# Shaping a nanobody against a TIGR01244 family phosphatase

The target is a TIGR01244 family phosphatase from Pseudomonadota. Its site consists of a largely helical surface, a neighbouring strand and nearby loops. The binder is a nanobody of 121 residues.

Target sequence: MSFQQLSSNFAVAGQISVEDLTPIAQAGFKSIICNRPDNEGPDQTNFSIIENAAKALGLQTRYLPAISGQVSSDHGHAMALLLKELPGPVLAYCRSGARSTNIWQLAQQSDSL

Starting binder sequence: QVQLVETGGGSVQAGDSLTLSCAASERTNINSSVGWYRQVPGKEREPVAALKSYPGQTNYADSVEGRFTISRDNAKNTMYLRMSSLKPEDTAVYYCAALIELGGGRVILYWGQGTQVTVSS

Co-folded model of the target and the binder:
Amino acid sequence: MSFQQLSSNFAVAGQISVEDLTPIAQAGFKSIICNRPDNEGPDQTNFSIIENAAKALGLQTRYLPAISGQVSSDHGHAMALLLKELPGPVLAYCRSGARSTNIWQLAQQSDSL
Amino acid sequence: QVQLVETGGGSVQAGDSLTLSCAASERTNINSSVGWYRQVPGKEREPVAALKSYPGQTNYADSVEGRFTISRDNAKNTMYLRMSSLKPEDTAVYYCAALIELGGGRVILYWGQGTQVTVSS
Repeated sequence: MSFQQLSSNFAVAGQISVEDLTPIAQAGFKSIICNRPDNEGPDQTNFSIIENAAKALGLQTRYLPAISGQVSSDHGHAMALLLKELPGPVLAYCRSGARSTNIWQLAQQSDSL
Repeated sequence: QVQLVETGGGSVQAGDSLTLSCAASERTNINSSVGWYRQVPGKEREPVAALKSYPGQTNYADSVEGRFTISRDNAKNTMYLRMSSLKPEDTAVYYCAALIELGGGRVILYWGQGTQVTVSS
């Protein structure tokens, strides 16, 4: 699996599967944020499956879905609060990583904390 | 559904203090990150203070550090922003926000309706 570092503490990826979780943990990530709504595409591993398998590896997970084309300032504010709450490094994912990137950028723009 | 209601805003003079309150719906526990934001007309909402769910660590915007204190009273399901040494640039509508975790790991951000704070020089 591949991911793109956006900062020392945050990276994005496209859709992940259960098999990706061990490499994610080995890479040093402590938390995963899902930005992809469940049932968005065929063959998508829905969030509860990722959450259950991630728990067994000691990874924290959160579900903050954003419908494609509907990323808003509220997603950015929610992401900013999550990034203060969750242990880093954090990996966020959606279908391609683009929504997760946009949400992270909004969080950085509104977050001086 | 969580409802957040801010109170305590008003008009004061520079140097004064105010305490804002944000009460959540009865029996709704705010068990995740909470925060205060403010908005000046024509600008985007900006964060002022945040309080982590555990162990209760706080973060503040540089412009308010040392003057504002965020706190929470879980028994009253209420969070507070104590504002001291107020400056005219603190004039804004203040919003409380709570990031609530629902079942299945889903998080939703809830906002209050806002309360006006006006600081005259």

Residues are numbered sequentially along each chain, not by an antibody scheme. Every structure and binding effect here is computed rather than measured.

In the starting model, the binder's CDR3 pairs its backbone with target Y63 through G105 and V107, while its L99 lies against target A78, L81 and L82. Binder S33 and S53 hydrogen-bond to target E85, and framework residues Y37 and W111 rest on target H77. Each variant is built on the incumbent, the best design so far, and compared with it. All replacements are in the binder.

## Variant 1

If A50→S + L99→W + L109→F is introduced, predicted binding weakens sharply. In the incumbent, A50 only grazes the target, but L99 fits against target A78, L81 and L82, and L109 against target H77 and A78. Two larger rings may crowd this helix, although the variant has no reliable docked structure to confirm it.

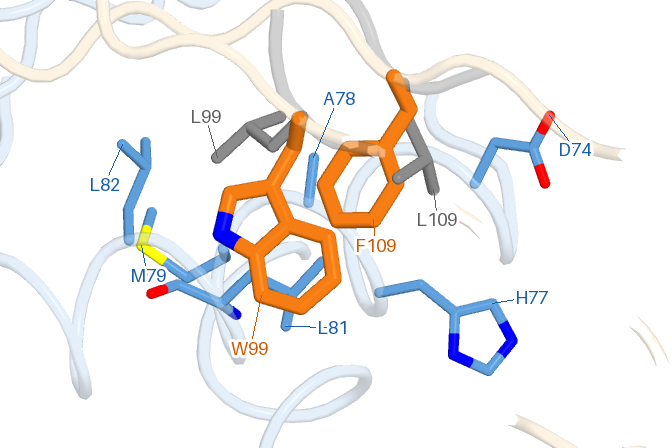
L109→F and L99→W, laid onto the earlier pose near target H77, A78, L81 and L82, with old side chains gray, new ones orange and target residues blue. Dashes in these pictures mark polar contacts in a single prediction; the text counts only contacts that most of the models share.

## Variant 2

In the presence of S33→G + G104→A + L109→F, modelled binding appears greatly diminished. Glycine removes the hydroxyl that bonds to target E85, alanine restricts a flexible CDR3 position, and phenylalanine adds bulk. With the placement now uncertain, their effects cannot be separated.

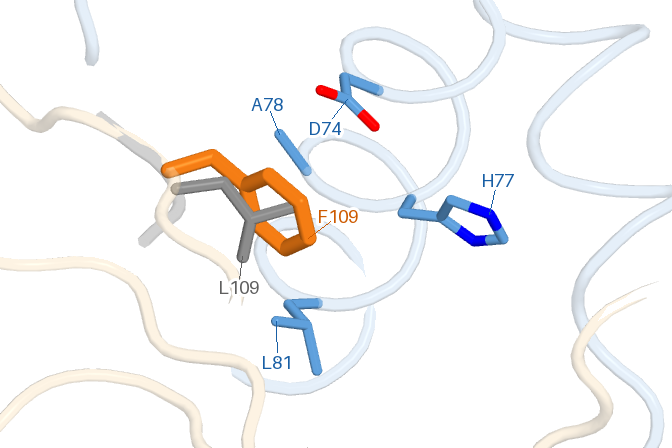
L109→F beside target D74, H77, A78 and L81.

## Variant 3

L109→E is expected to weaken binding severely, and no dependable complex emerges. The leucine covers target H77 and A78, close to the acidic target D74. A carboxylate here would probably lose nonpolar contact while meeting a like charge.

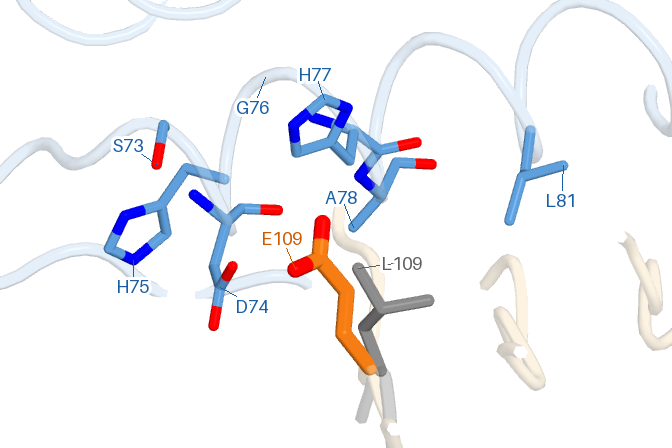
L109→E, laid onto the earlier pose near target D74, H77 and A78.

## Variant 4

When introduced, S53→G + Y54→F + R106→L strongly impairs predicted binding. S53 bonds to target E85 through side chain and backbone, Y54 brushes the same glutamate, and R106 leans on target Y63. Losing the serine hydroxyl is one plausible cause, but the new arrangement is unresolved.

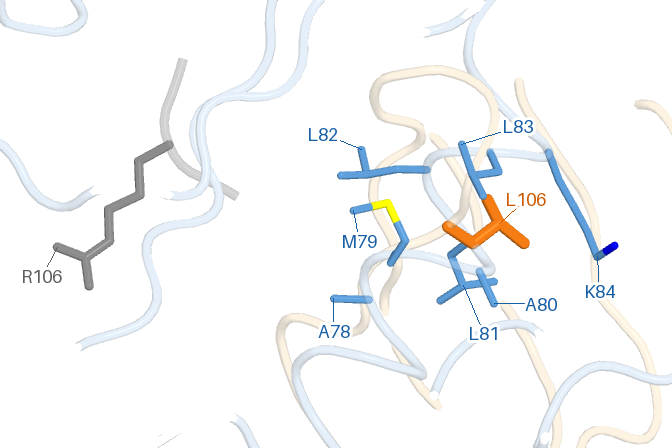
R106→L, laid onto the earlier pose, with target A78 through K84 drawn.

## Variant 5

Introduce G104→S and the result is an improvement in predicted binding. The glycine lightly touches target F47, E51 and Y63, and the serine keeps only the first two of these contacts, which does not explain the gain. Serine may steady the loop just before its backbone pairs with the target strand. This variant becomes the incumbent, and S104 is carried forward.

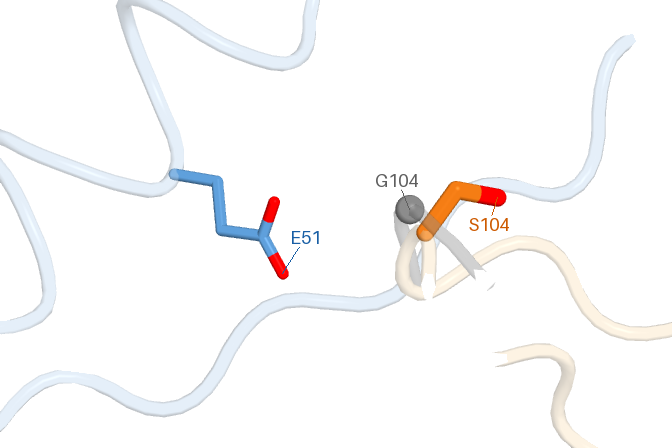
G104→S near target E51.

## Variant 6

With P55→K, the binder is predicted to hold the target far more loosely. Neither residue makes a lasting target contact, so any effect is presumably indirect. Proline constrains the backbone, and removing it may unsettle CDR2 in this sequence context.

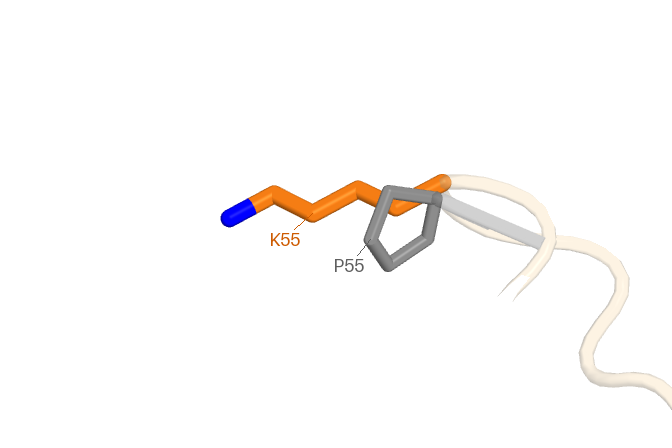
P55→K, with no target residue close enough to be drawn.

## Variant 7

If N31→V + E101→A + R106→S is introduced, computed binding falls steeply. N31 has no steady partner, but in the incumbent E101 forms a salt bridge with target R62, and R106 lies along target Y63 and P65. Shortening both probably strips support from the strand pairing, though the variant cannot be placed reliably.

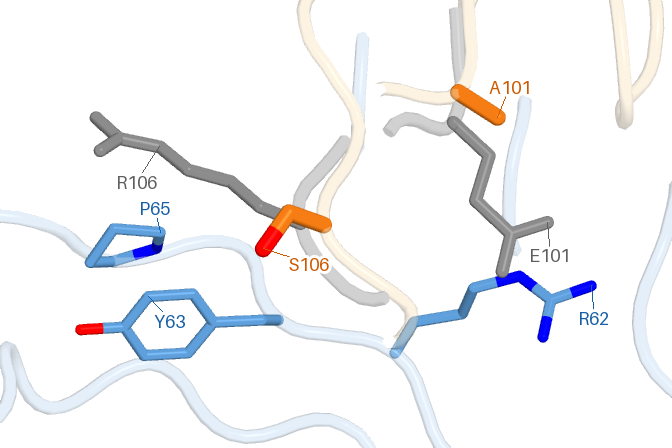
R106→S and E101→A near target R62, Y63 and P65.

## Variant 8

In the presence of N31→R + Y54→L + S104→A, predicted binding appears much reduced. Position 31 stays clear of the target, position 54 still grazes target E85, and position 104 still grazes target F47 and E51. These unchanged contacts leave the decline unexplained.

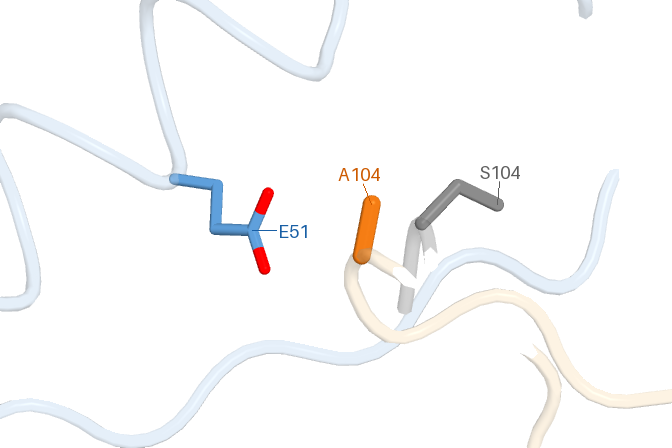
S104→A near target E51.

## Variant 9

N31→I + S53→R + E101→V is expected to weaken binding greatly. Position 31 remains out of contact. Arginine 53 loses the serine's hydrogen bonds to target E85 and forms no salt bridge in return, while valine 101 touches target R62 but cannot pair with its charge. A new bond from binder S32 to target E85 apparently fails to compensate.

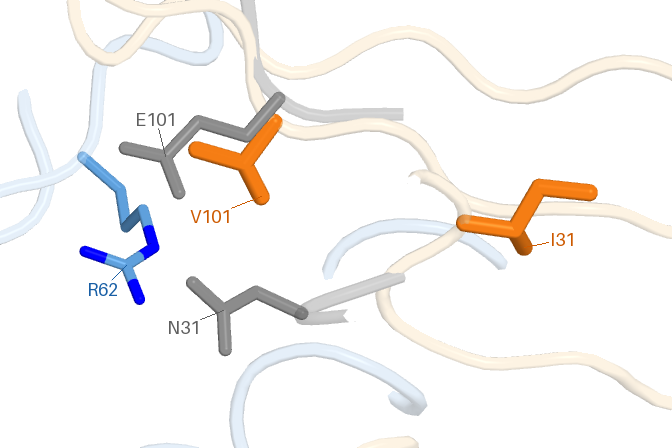
E101→V and N31→I, with target R62 drawn.

## Variant 10

When introduced, S32→R + L99→A + L109→V badly impairs modelled binding. Arginine 32 gains a salt bridge to target E85 but approaches the like charge of target R62. Alanine 99 gives up most of the leucine's contact, and valine 109 moves onto target A78, L81 and L82 as the binder shifts. Binder K52 and S53 lose their hydrogen bonds to target K84 and E85. New salt bridges, including one from binder R45 to target D74, seem a poor exchange for the original fit.

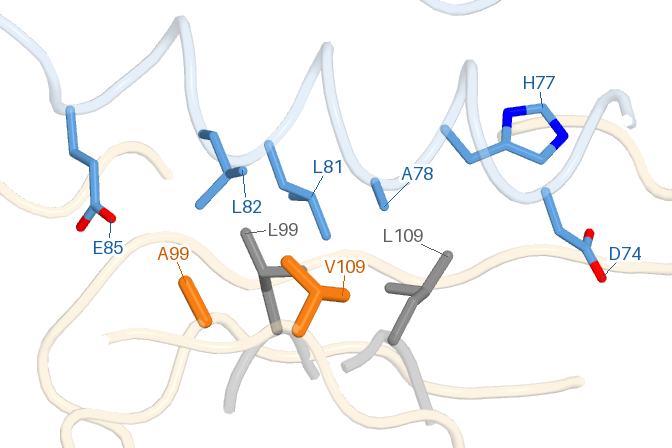
L109→V and L99→A beside target D74, H77, A78, L81, L82 and E85.

## Variant 11

Introduce L99→Y and a large decline in predicted binding follows, with no trustworthy docking. This variant isolates position 99. The nonpolar patch of target A78, L81 and L82 suits leucine and probably cannot accommodate a long, rigid ring tipped with a hydroxyl.

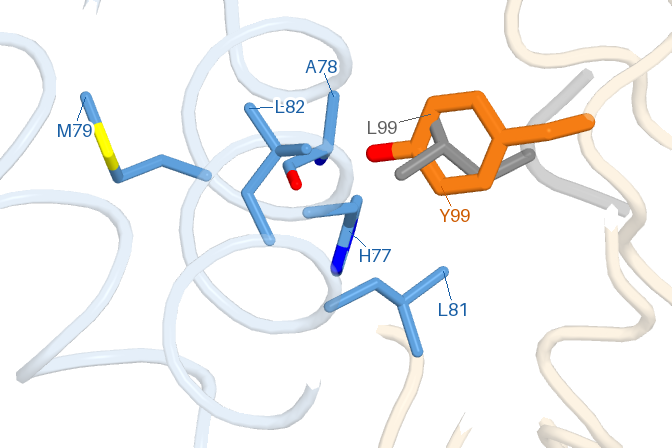
L99→Y, laid onto the earlier pose near target A78, L81 and L82.

## Variant 12

With S33→D + K52→T + L99→M, the binder is expected to bind far more loosely. Aspartate puts a negative charge where serine bonds to target E85, threonine shortens the side chain that reaches target K84, and methionine changes the shape offered to the nonpolar patch. Any could contribute, and the orientation remains undetermined.

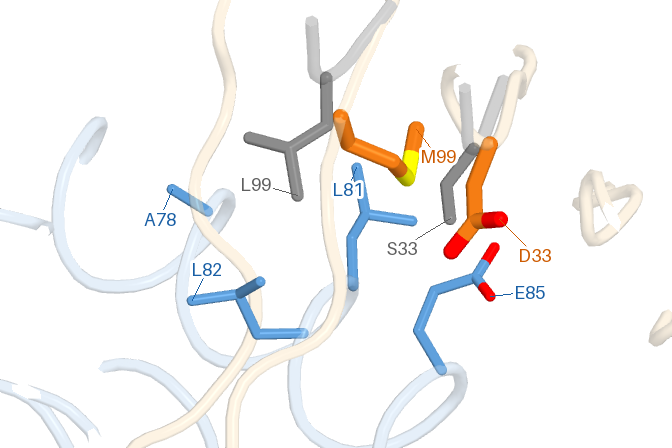
L99→M and S33→D, laid onto the earlier pose near target A78, L81, L82 and E85.

## Variant 13

If S53→N + R106→K + V107→A is introduced, predicted binding weakens drastically and no clear complex forms. The first two replacements alter the partners of target E85 and Y63. Alanine 107 could in principle keep the backbone pairing, but lacks the branches with which valine reaches target L64 and L82. Even modest changes can be costly when combined.

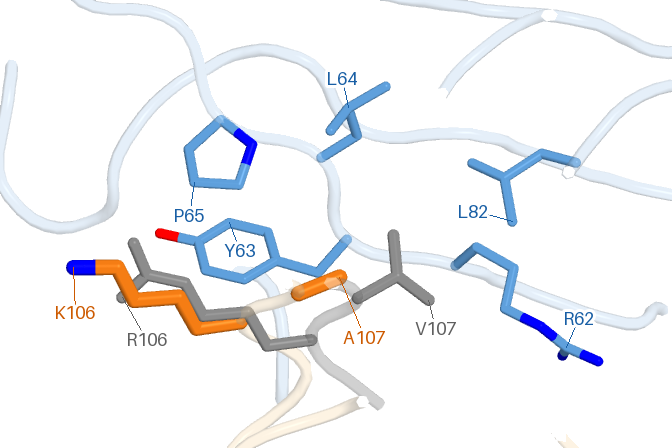
V107→A and R106→K near target R62, Y63, L64, P65 and L82.

## Variant 14

In the presence of N29→D + K52→F + P55→K, modelled binding appears enhanced. Positions 29 and 55 remain away from the target. Phenylalanine 52 trades the lysine's hydrogen bond to the backbone of target K84 for packing against target L81 and K84, while binder S53 loses its backbone bond to target E85.

A ring suits a leucine and the hydrocarbon stem of a lysine, making F52 a plausible contributor, though no variant isolates it. P55→K was unfavourable alone, so its effect either depends on context or is outweighed here. This variant becomes the incumbent, and all three replacements are carried forward.

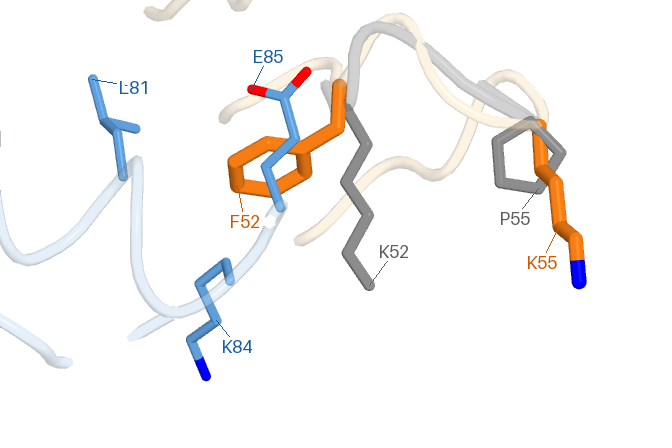
K52→F and P55→K, with target L81, K84 and E85 drawn.

## Variant 15

I30→L is expected to leave binding about as it is. The two side chains are similar in size and chemistry, and neither engages the target. The incumbent stays.

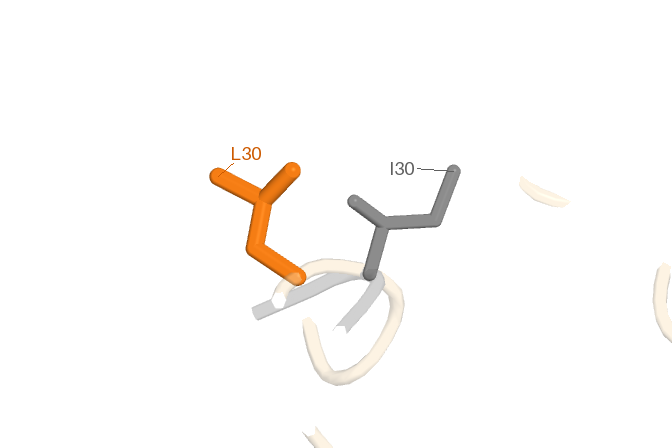
I30→L, with no target residue close enough to be drawn.

## Variant 16

When introduced, N31→I has essentially no effect on predicted binding. A faint contact with target E85 disappears, while binder S53 regains its backbone bond to that glutamate and binder L109 settles against target A78. The replacement is not kept.

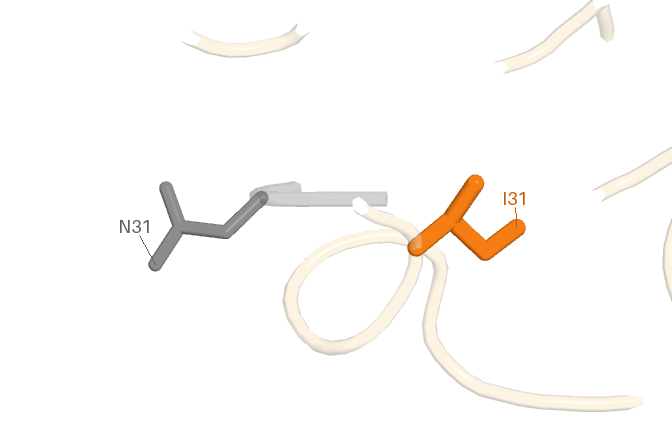
N31→I, with the old binder laid onto the new pose and no target residue close enough to be drawn.

## Variant 17

Introduce F52→G + L99→I + L109→F and computed binding declines steeply. Glycine 52 loses target L81 and only skims target K84. Isoleucine 99 keeps the leucine's partners, and phenylalanine 109 spreads from target D74 onto H77, A78 and L81. Elsewhere, binder S33 switches from the side chain of target E85 to the target backbone, and CDR3 loses packing on target R62 and P65. Wider contact at one position apparently does not offset these losses.

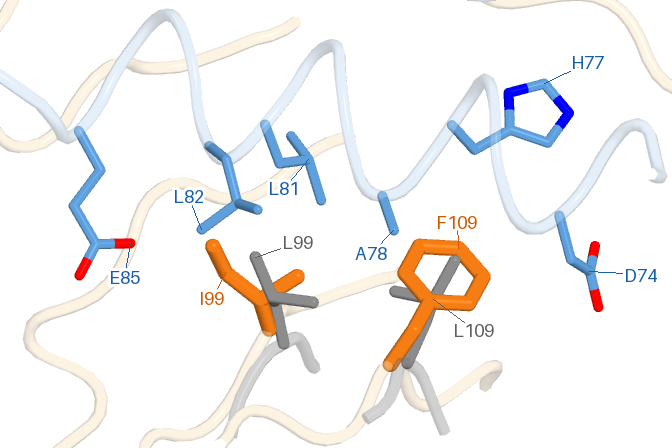
L99→I and L109→F beside target D74, H77, A78, L81, L82 and E85.

## Variant 18

With Y54→E, the binder is predicted to bind much as the incumbent does. The tyrosine has no steady contact, and the glutamate comes near the like charge of target E85. Solvent may screen the repulsion at this edge of the interface. The incumbent stays.

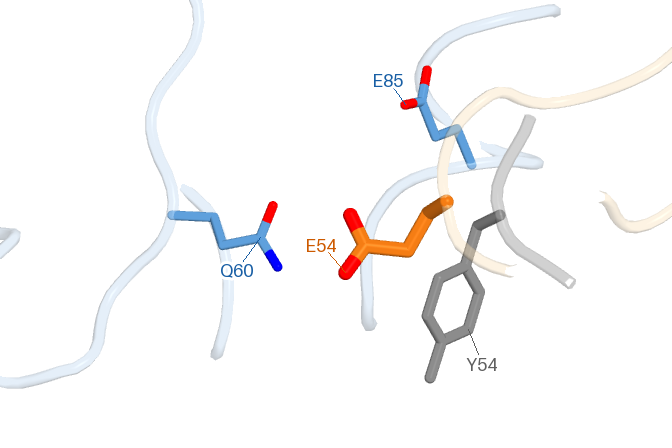
Y54→E near target Q60 and E85.

## Variant 19

If F52→D + L99→F + V107→R is introduced, predicted binding weakens greatly and the docking becomes unreliable. Aspartate removes the ring from target L81 and K84, phenylalanine enlarges position 99, and arginine brings a charge toward target L64, L82 and the positive R62. Each looks ill suited, but their shares are unknown.

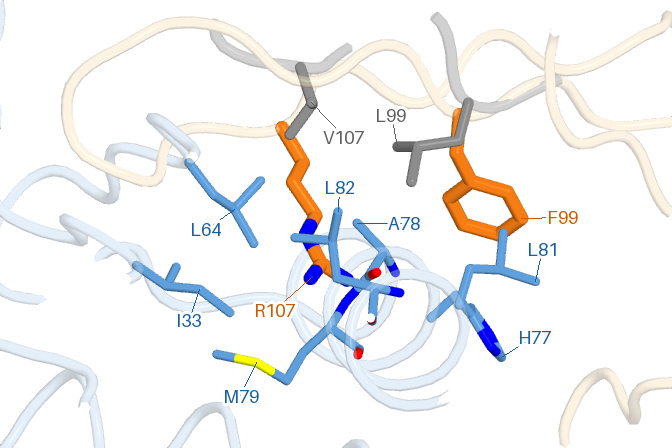
V107→R and L99→F, laid onto the earlier pose near target L64, A78, L81 and L82.

## What the target wants

The best design is variant 14, carrying N29→D + K52→F + P55→K + G104→S. Its interface is modelled with confidence, and its predicted binding is far better than that of the starting binder.

Final binder sequence: QVQLVETGGGSVQAGDSLTLSCAASERTDINSSVGWYRQVPGKEREPVAALFSYKGQTNYADSVEGRFTISRDNAKNTMYLRMSSLKPEDTAVYYCAALIELGSGRVILYWGQGTQVTVSS

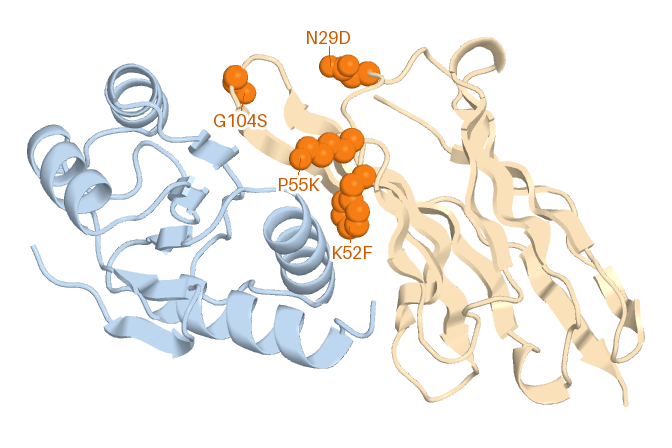
The final complex, with the target pale blue, the binder pale orange and side chains that differ from the start as orange spheres.

The predictions favor a closely fitted nonpolar centre. Binder L99 covers target A78, L81 and L82, V107 meets target L64 and L82, and F52 lies on target L81 and K84. Leucine also suits binder position 109, beside target D74, while framework Y37 and W111 rest on target H77.

Around this centre, the models favor small hydroxyl side chains at binder positions 33 and 53 for target E85, and an acid at 101 for target R62. Binder G105 and V107 pair their backbone with target Y63, with R106 alongside, and serine is preferred to glycine at 104. Much of this rests on contacts and combined replacements.

The clearest things to avoid are tyrosine at binder position 99, glutamate at 109, and exchanging the proline at 55 for lysine without accompanying changes. Binder positions 30, 31 and 54 each tolerate the single replacement tried, with no predicted gain.